# Fitting a helical minibinder to a YdhG-like protein

The target, a YdhG-like domain-containing protein from Lentilactobacillus, poses a problem of mixed chemistry. Its site combines strands and loops in which aromatic rings lie among serines, glutamines and positively charged side chains. A binder must cover the rings without depriving their polar neighbors of partners.

Target sequence: MPKKPSVRNFNEYVSISAPGAQPLLIGLRNQILSETESVSETISWSQPFFVLPDKKISTSAYKDHVSLQTSLDLTDSITSQAKAAGYTTGQKRLNIKFDQELPTQIISEIIKQSANP

The starting minibinder has 71 residues: DEEEEELFNQAYVDFLFEQARKYIKDDETEALEFLAIFLEDYVEDESEEVKLSPEQQELWAEIKRAVKASQ

Structure prediction before any mutation:
Amino acid sequence: MPKKPSVRNFNEYVSISAPGAQPLLIGLRNQILSETESVSETISWSQPFFVLPDKKISTSAYKDHVSLQTSLDLTDSITSQAKAAGYTTGQKRLNIKFDQELPTQIISEIIKQSANP
Amino acid sequence: DEEEEELFNQAYVDFLFEQARKYIKDDETEALEFLAIFLEDYVEDESEEVKLSPEQQELWAEIKRAVKASQ
Repeated sequence: MPKKPSVRNFNEYVSISAPGAQPLLIGLRNQILSETESVSETISWSQPFFVLPDKKISTSAYKDHVSLQTSLDLTDSITSQAKAAGYTTGQKRLNIKFDQELPTQIISEIIKQSANP
Repeated sequence: DEEEEELFNQAYVDFLFEQARKYIKDDETEALEFLAIFLEDYVEDESEEVKLSPEQQELWAEIKRAVKASQ
């Protein structure tokens, strides 16, 4: 029977992630922390969360991409910018493949959306 | 290895479904909505290669209905 990972903090989550995900996860965290003032880091469902006063952002690593998730629907402006720049999105998430760079301006808008709903 | 990773992903998805059952039972709609985002990445993204039992398939349909109804 396979074990679930014991994840205590963000750094531990990065260490068990695919090598290609690690720089993206670190970059996402650094940007979120630098662009927010009232954020708490926690682990829920063995995933990193960044808890804002009213909303949450999370990050996750998969086999071939990293995702940034939010409790709000992404705006049409955000999804259009992401698609034009070659990124895929879901209703409440942005996906970043391991061979892509972080789309820092799009990420900044997602952070702003969550910090100032 | 891929076999070990697939077994791990399956166990994680099973865990998420059990959490979803609790959230549905306890009417924790906000938690359920956010948890469904993670489930979608595994359930509807073929690259993760997770298989659902018939019970999990029914539960996934229930989760999607509950999330839609809360919007």

All structures and changes in binding described here come from computation, not experiment. Each candidate is compared with the baseline, the best design up to that point. Mutations are always in the binder, and the residues they contact belong to the target.

## Around target W45 and the strands

The first candidate is L35Y, in helix 2, where the leucine rests against target W45. Predicted binding is reduced, and the complex cannot be modelled reliably. A tyrosine ring may be too bulky for this spot, so L35 stays.

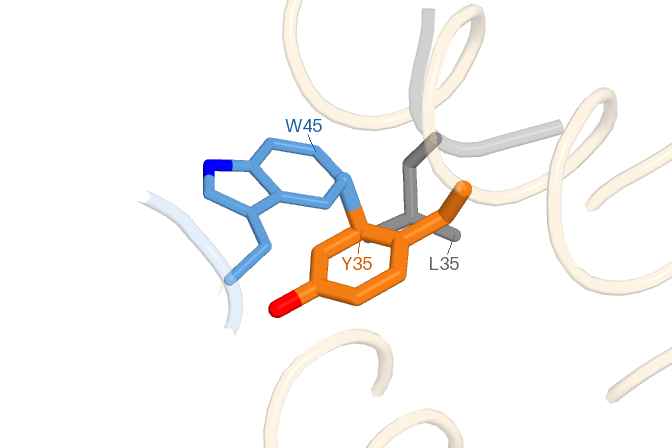
L35Y beside target W45, with the old side chain in gray, the new one in orange and target residues in blue. Only one of the repeated predictions is pictured each time, with dashes for its possible hydrogen bonds; the text counts only contacts that most of the models share.

F34V alters the neighboring residue, which contacts target W45, F49, K56, S58, Q69, T70 and S71. This candidate is a poorer predicted binder, also with an uncertain placement, and is dropped. Valine probably cannot cover the surface that a flat ring spans.

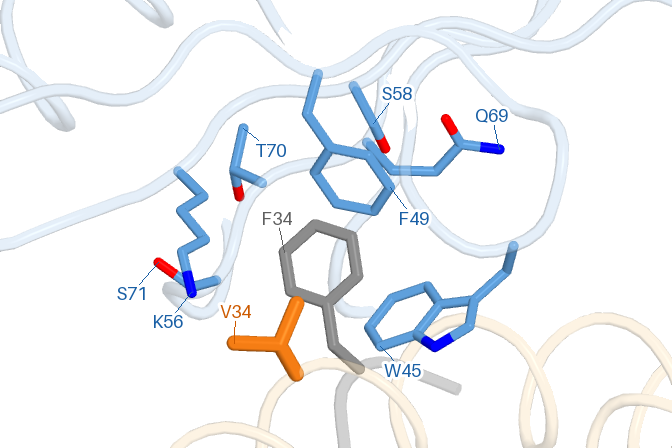
F34V with target W45, F49, K56, S58, Q69, T70 and S71.

In helix 1, Q19E replaces a glutamine that only grazes target W45. Predicted binding is improved, making this the baseline. E19 lies against the tryptophan, as does binder A31, while binder L16, F34 and F38 lose contact with it. New hydrogen bonds reach target Y62 and H65, so the benefit may come from a wider resettling of the interface.

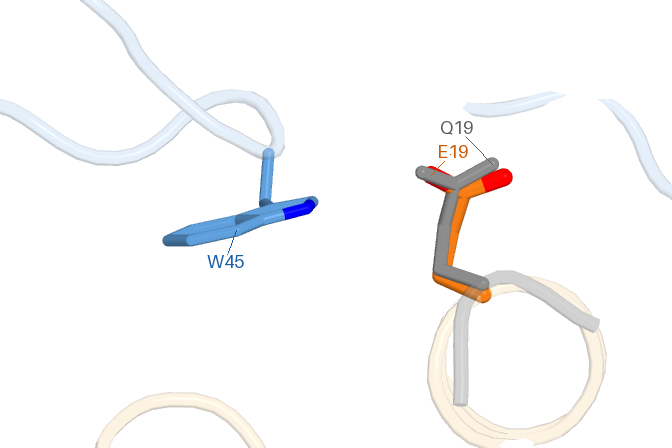
Q19E next to target W45.

## Helix 2 and the target's polar patch

D41Q+E46Y changes two acids in helix 2. D41 contacts target Y62, hydrogen bonds to H65 and S67, and forms a salt bridge with R93; E46 has no lasting partner. Predicted binding is greatly improved, and both mutations are carried forward.

Q41 hydrogen bonds to target Y62, H65, S67, Q69 and R93, while Y46 lies along Y62 through H65, bonding to D64 and H65. Binder E19 also gains a hydrogen bond to target W45. An amide both donates and accepts hydrogen bonds, which may suit this patch, and tyrosine adds contact area. Neither mutation is tried alone, so the credit belongs to the pair.

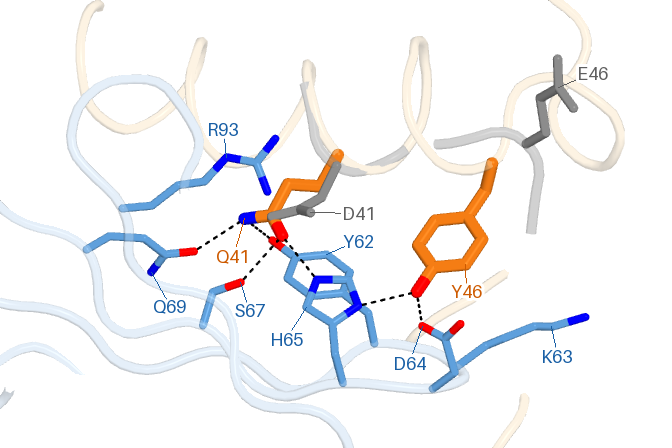
D41Q+E46Y among target Y62, K63, D64, H65, S67, Q69 and R93.

Next comes A11S+E30D+F34H. A11, in helix 1, shares a backbone hydrogen bond with target K3; E30 touches S71 and pairs with K56; F34 covers the strands around F49. Predicted binding is essentially unchanged, and the baseline stands. S11 still bonds to K3, and the shorter D30 loses its partners. H34 contacts W45 and F49 and hydrogen bonds to S58 and Q69, suggesting that a polar ring can stand in for phenylalanine.

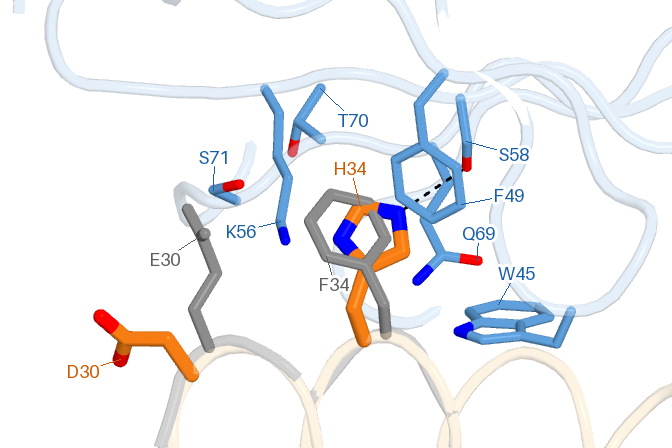
F34H and E30D with target W45, F49, K56, S58, Q69, T70 and S71.

## The rim and the flanks of target W45

E4D shortens an acid early in helix 1 that makes no stable target contact. It is expected neither to help nor to hurt, and is not kept. D4 is equally unengaged, consistent with a position outside the interface.

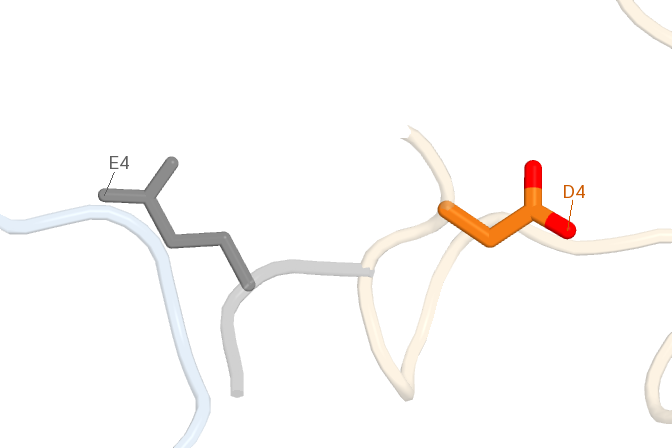
E4D, with the old binder overlaid on the new pose and no target residue near enough to draw.

In A31D+Q71N, the alanine sits against target W45 and the binder's terminal glutamine brushes Q91. The pair is a much poorer predicted binder and is rejected. N71 has no steady partner. D31 leaves W45 for a salt bridge with K56, and binder E19 loses W45 too. A new ion pair may be poor compensation for disturbing the contacts around the tryptophan.

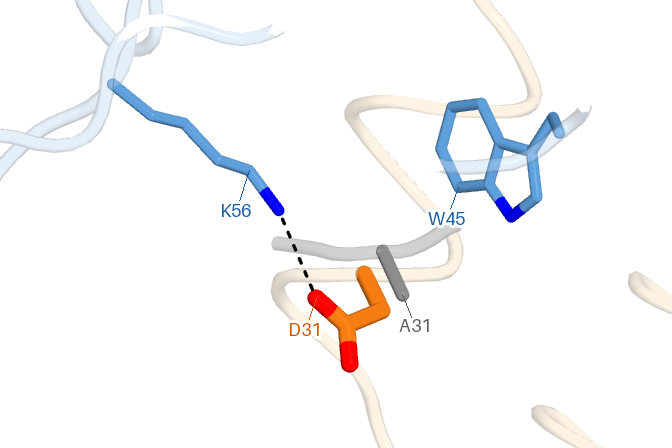
A31D with target W45 and K56.

E18S+Y42F changes a helix 1 glutamate that skims target P2 and a helix 2 tyrosine that leans on target Y62. Predicted binding falls sharply, so neither is retained. S18 makes no regular contact, while F42 still meets Y62. Helix 1 loses contacts with target P2 and K4 and its E19 hydrogen bond, but the local changes do not explain so large a drop.

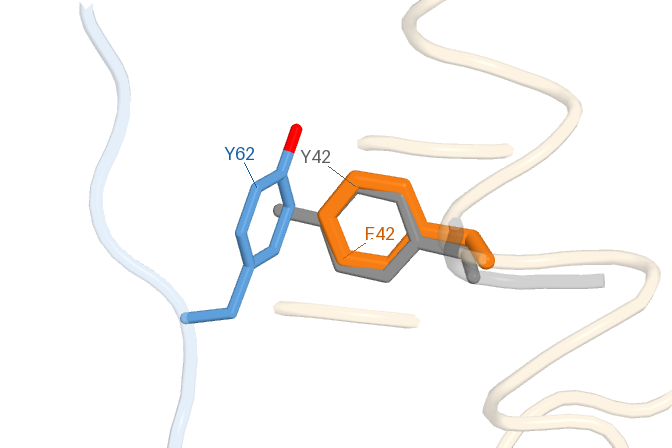
Y42F against target Y62.

## The strand surface and neighboring loops

E30N+F34N puts amides in place of the glutamate paired with target K56 and the ring covering F49, S58 and Q69. This is expected to hurt considerably, and the baseline holds. N30 loses its partners and N34 touches only W45. Both the lost charge and the uncovered strands could contribute.

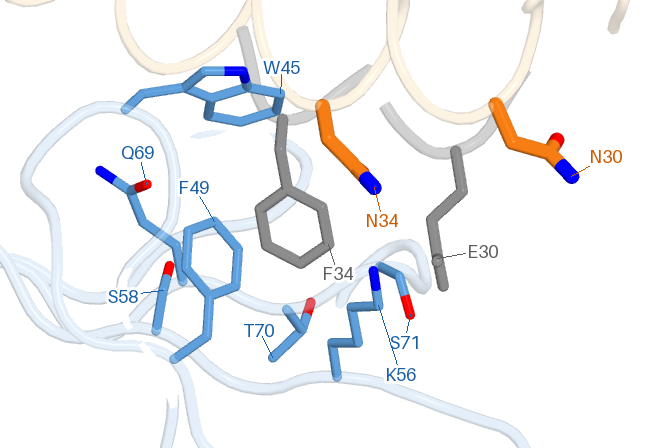
F34N and E30N with target W45, F49, K56, S58, Q69, T70 and S71.

F34T+D45T replaces that same ring along with a helix 2 aspartate that forms a salt bridge to target R93. The result is a far poorer predicted binder, which is set aside. T45 contacts K63 instead, and T34 reaches only W45 and F49. Like valine, threonine is probably too short to span the strands, though the lost salt bridge may also matter.

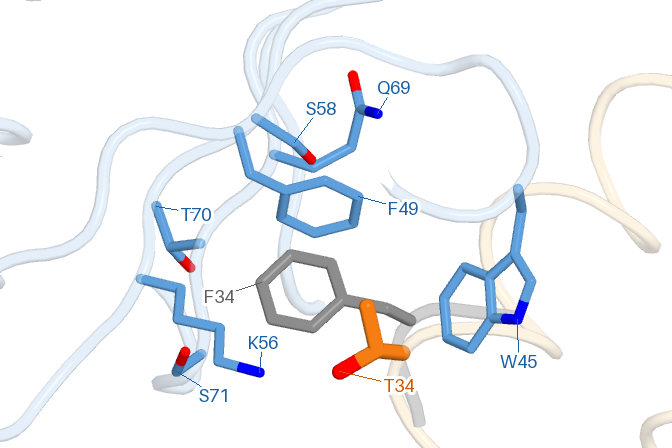
F34T with target W45, F49, K56, S58, Q69, T70 and S71.

E3L+F15M+L35F involves both helices. E3 has no fixed partner, F15 touches target P2, K3, K4 and W45, and L35 touches W45. Predicted binding is strongly reduced, and all three are discarded. L3 remains unengaged, while M15 and F35 only graze the tryptophan. Its cover appears to loosen, and the result agrees with L35Y in suggesting that a ring fits position 35 badly.

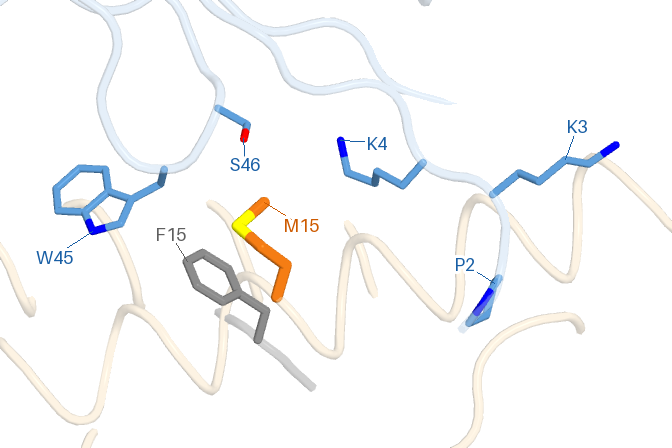
F15M with target P2, K3, K4, W45 and S46.

F34L+E49F exchanges the ring over the strands for leucine and replaces a glutamate that forms a salt bridge with target K63. A large loss of predicted binding follows, leaving the baseline in place. Binder F49 touches K63 without a complementary charge, and L34 meets only W45 and S71. Alongside the histidine result, this suggests that position 34 needs a flat ring more than simple hydrophobicity.

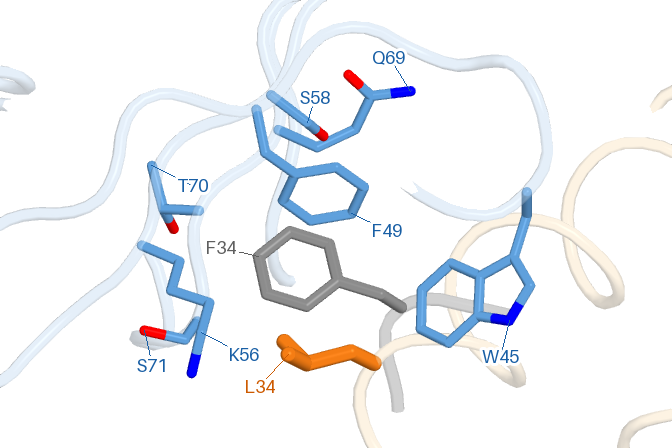
F34L with target W45, F49, K56, S58, Q69, T70 and S71.

## From target K92 across to K63 and W45

In F8M+E33I+V43L, F8 of helix 1 contacts target K63. In helix 2, E33 forms a salt bridge with K92 and V43 has no steady partner. This candidate is a better predicted binder and becomes the baseline.

M8 and L43 make no lasting target contact, while I33 nestles against S71 and K92. Binder E30 gains contact with target K55 and a hydrogen bond to the K56 backbone, although helix 1 gives up P2 and P5. A lysine's hydrocarbon stem can make a good partner for isoleucine, but the gain cannot be assigned to one mutation.

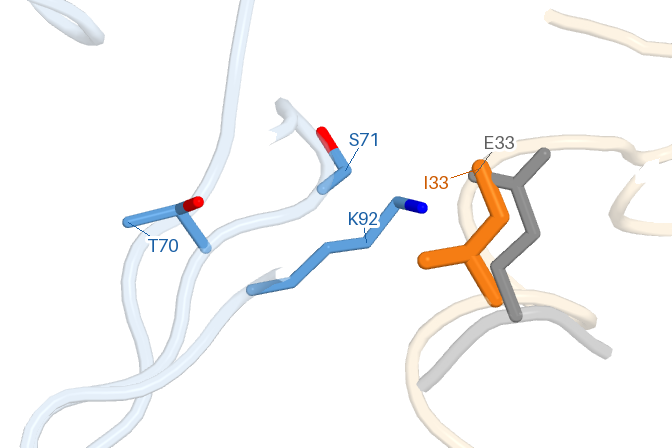
E33I near target T70, S71 and K92.

D45S changes an aspartate that now lies against target K63 and hydrogen bonds with it. Predicted binding stays about level, so D45 remains. S45 only brushes Y62, K63 and H65, which implies that the aspartate's contacts are dispensable.

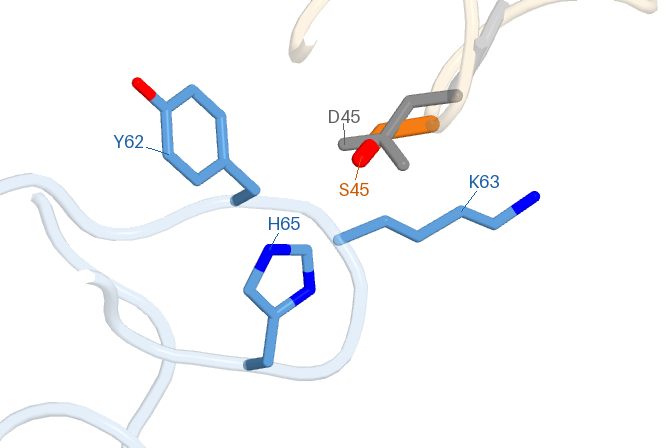
D45S with target Y62, K63 and H65.

F15W enlarges a helix 1 ring that rests on target W45. It makes little difference to predicted binding and is not adopted. W15 keeps the contact and binder L16 joins in, so either ring seems adequate.

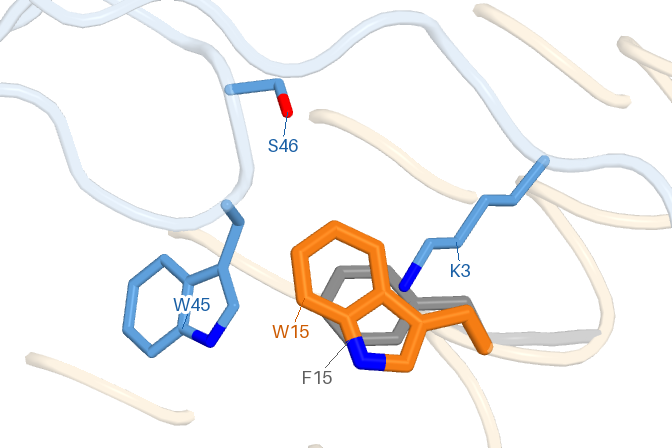
F15W with target K3, W45 and S46.

T29I+A31D+D45S combines three helix 2 mutations. T29 has no regular partner, A31 touches target W45, and D45 bonds with K63. Predicted binding is much reduced, and the candidate is abandoned. I29 stays unengaged, and S45 contacts Y62 and K63. D31 again pairs with K56 while binder E19 loses W45. Since D45S alone is neutral, the recurring A31D is the likeliest cause.

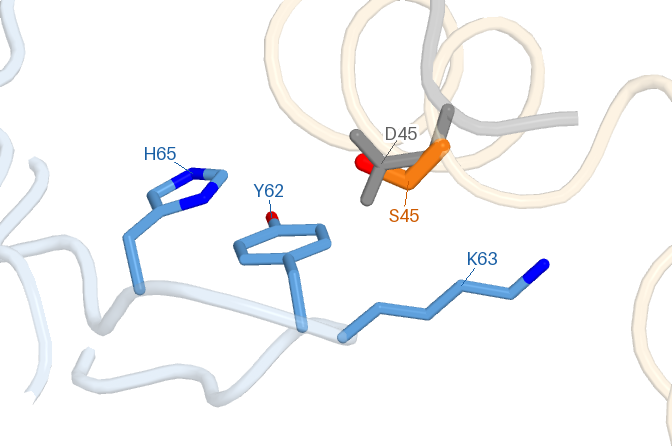
D45S, as part of this combination, with target Y62, K63 and H65.

## The binder's tail near target K92

E6A+Q71N changes a helix 1 glutamate without a stable contact and the terminal glutamine, which now skims target D73 and K92. Predicted binding is about the same, and the baseline is retained. A6 stays unengaged, and N71 hydrogen bonds to K92 to no evident benefit. This tolerance further implicates A31D in the earlier A31D+Q71N result.

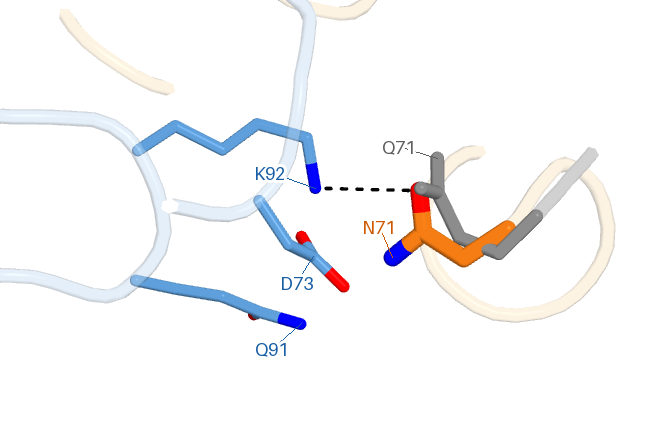
Q71N near target D73, Q91 and K92.

I37W+V67D+Q71Y replaces a helix 2 isoleucine set against target Q69 and K92, a helix 3 valine grazing K92, and the terminal glutamine near D73 and K92. The combination is expected to hurt badly and is not kept. W37 contacts Q91 and K92 but loses Q69, while D67 and Y71 have no steady partners. The large ring may fit poorly, or the added charge may unsettle helix 3.

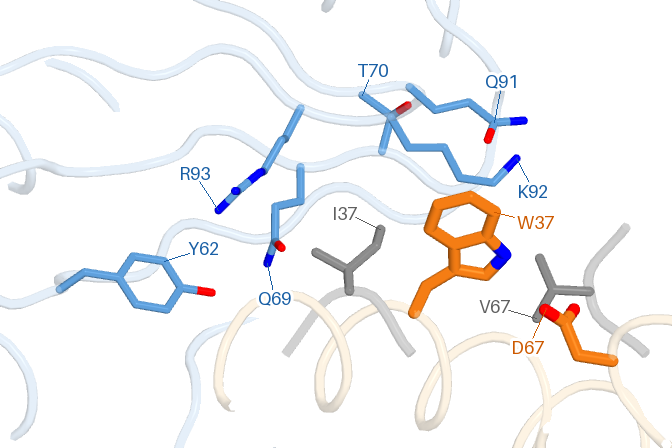
I37W and V67D with target Y62, Q69, T70, Q91, K92 and R93.

## What the site asks of a binder

The best design carries F8M+Q19E+E33I+D41Q+V43L+E46Y. It is a far better predicted binder than the start, and its interface is modelled with confidence.

Final sequence: DEEEEELMNQAYVDFLFEEARKYIKDDETEALIFLAIFLEQYLEDYSEEVKLSPEQQELWAEIKRAVKASQ

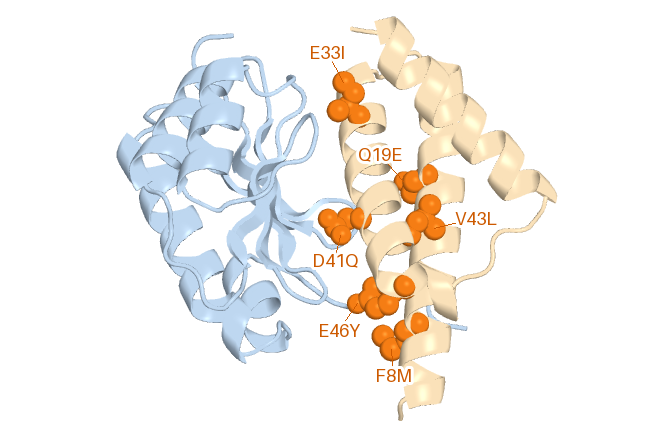
The final complex, with the target in pale blue, the binder in pale orange and side chains that differ from the start as orange spheres.

The predictions favor a close enclosure of target W45: an aromatic residue at binder position 15, a hydrogen-bonding glutamate at 19, a small alanine at 31 and leucine at 35, supported by Y12 and Y23. Over the target's strands they favor a flat ring at 34, with phenylalanine retained and histidine apparently tolerated. Binder F38 covers target Q47 and F49 alongside it.

At target K92, the preferred design uses isoleucines at 33 and 37. In the polar patch, binder Q41 hydrogen bonds to target H65 and R93, E40 and E44 pair with R93, and Y42 meets Y62. Q41 and Y46 together bring the largest predicted gain, although Y46 is not among the final model's main contacts. Binder positions 4, 6, 45 and 71 appear tolerant of modest changes.

The predictions argue against non-aromatic residues at 34, aspartate at 31, rings at 35 and, less certainly, tryptophan at 37. Overall, they favor keeping the target's tryptophan and strands well covered over adding isolated salt bridges.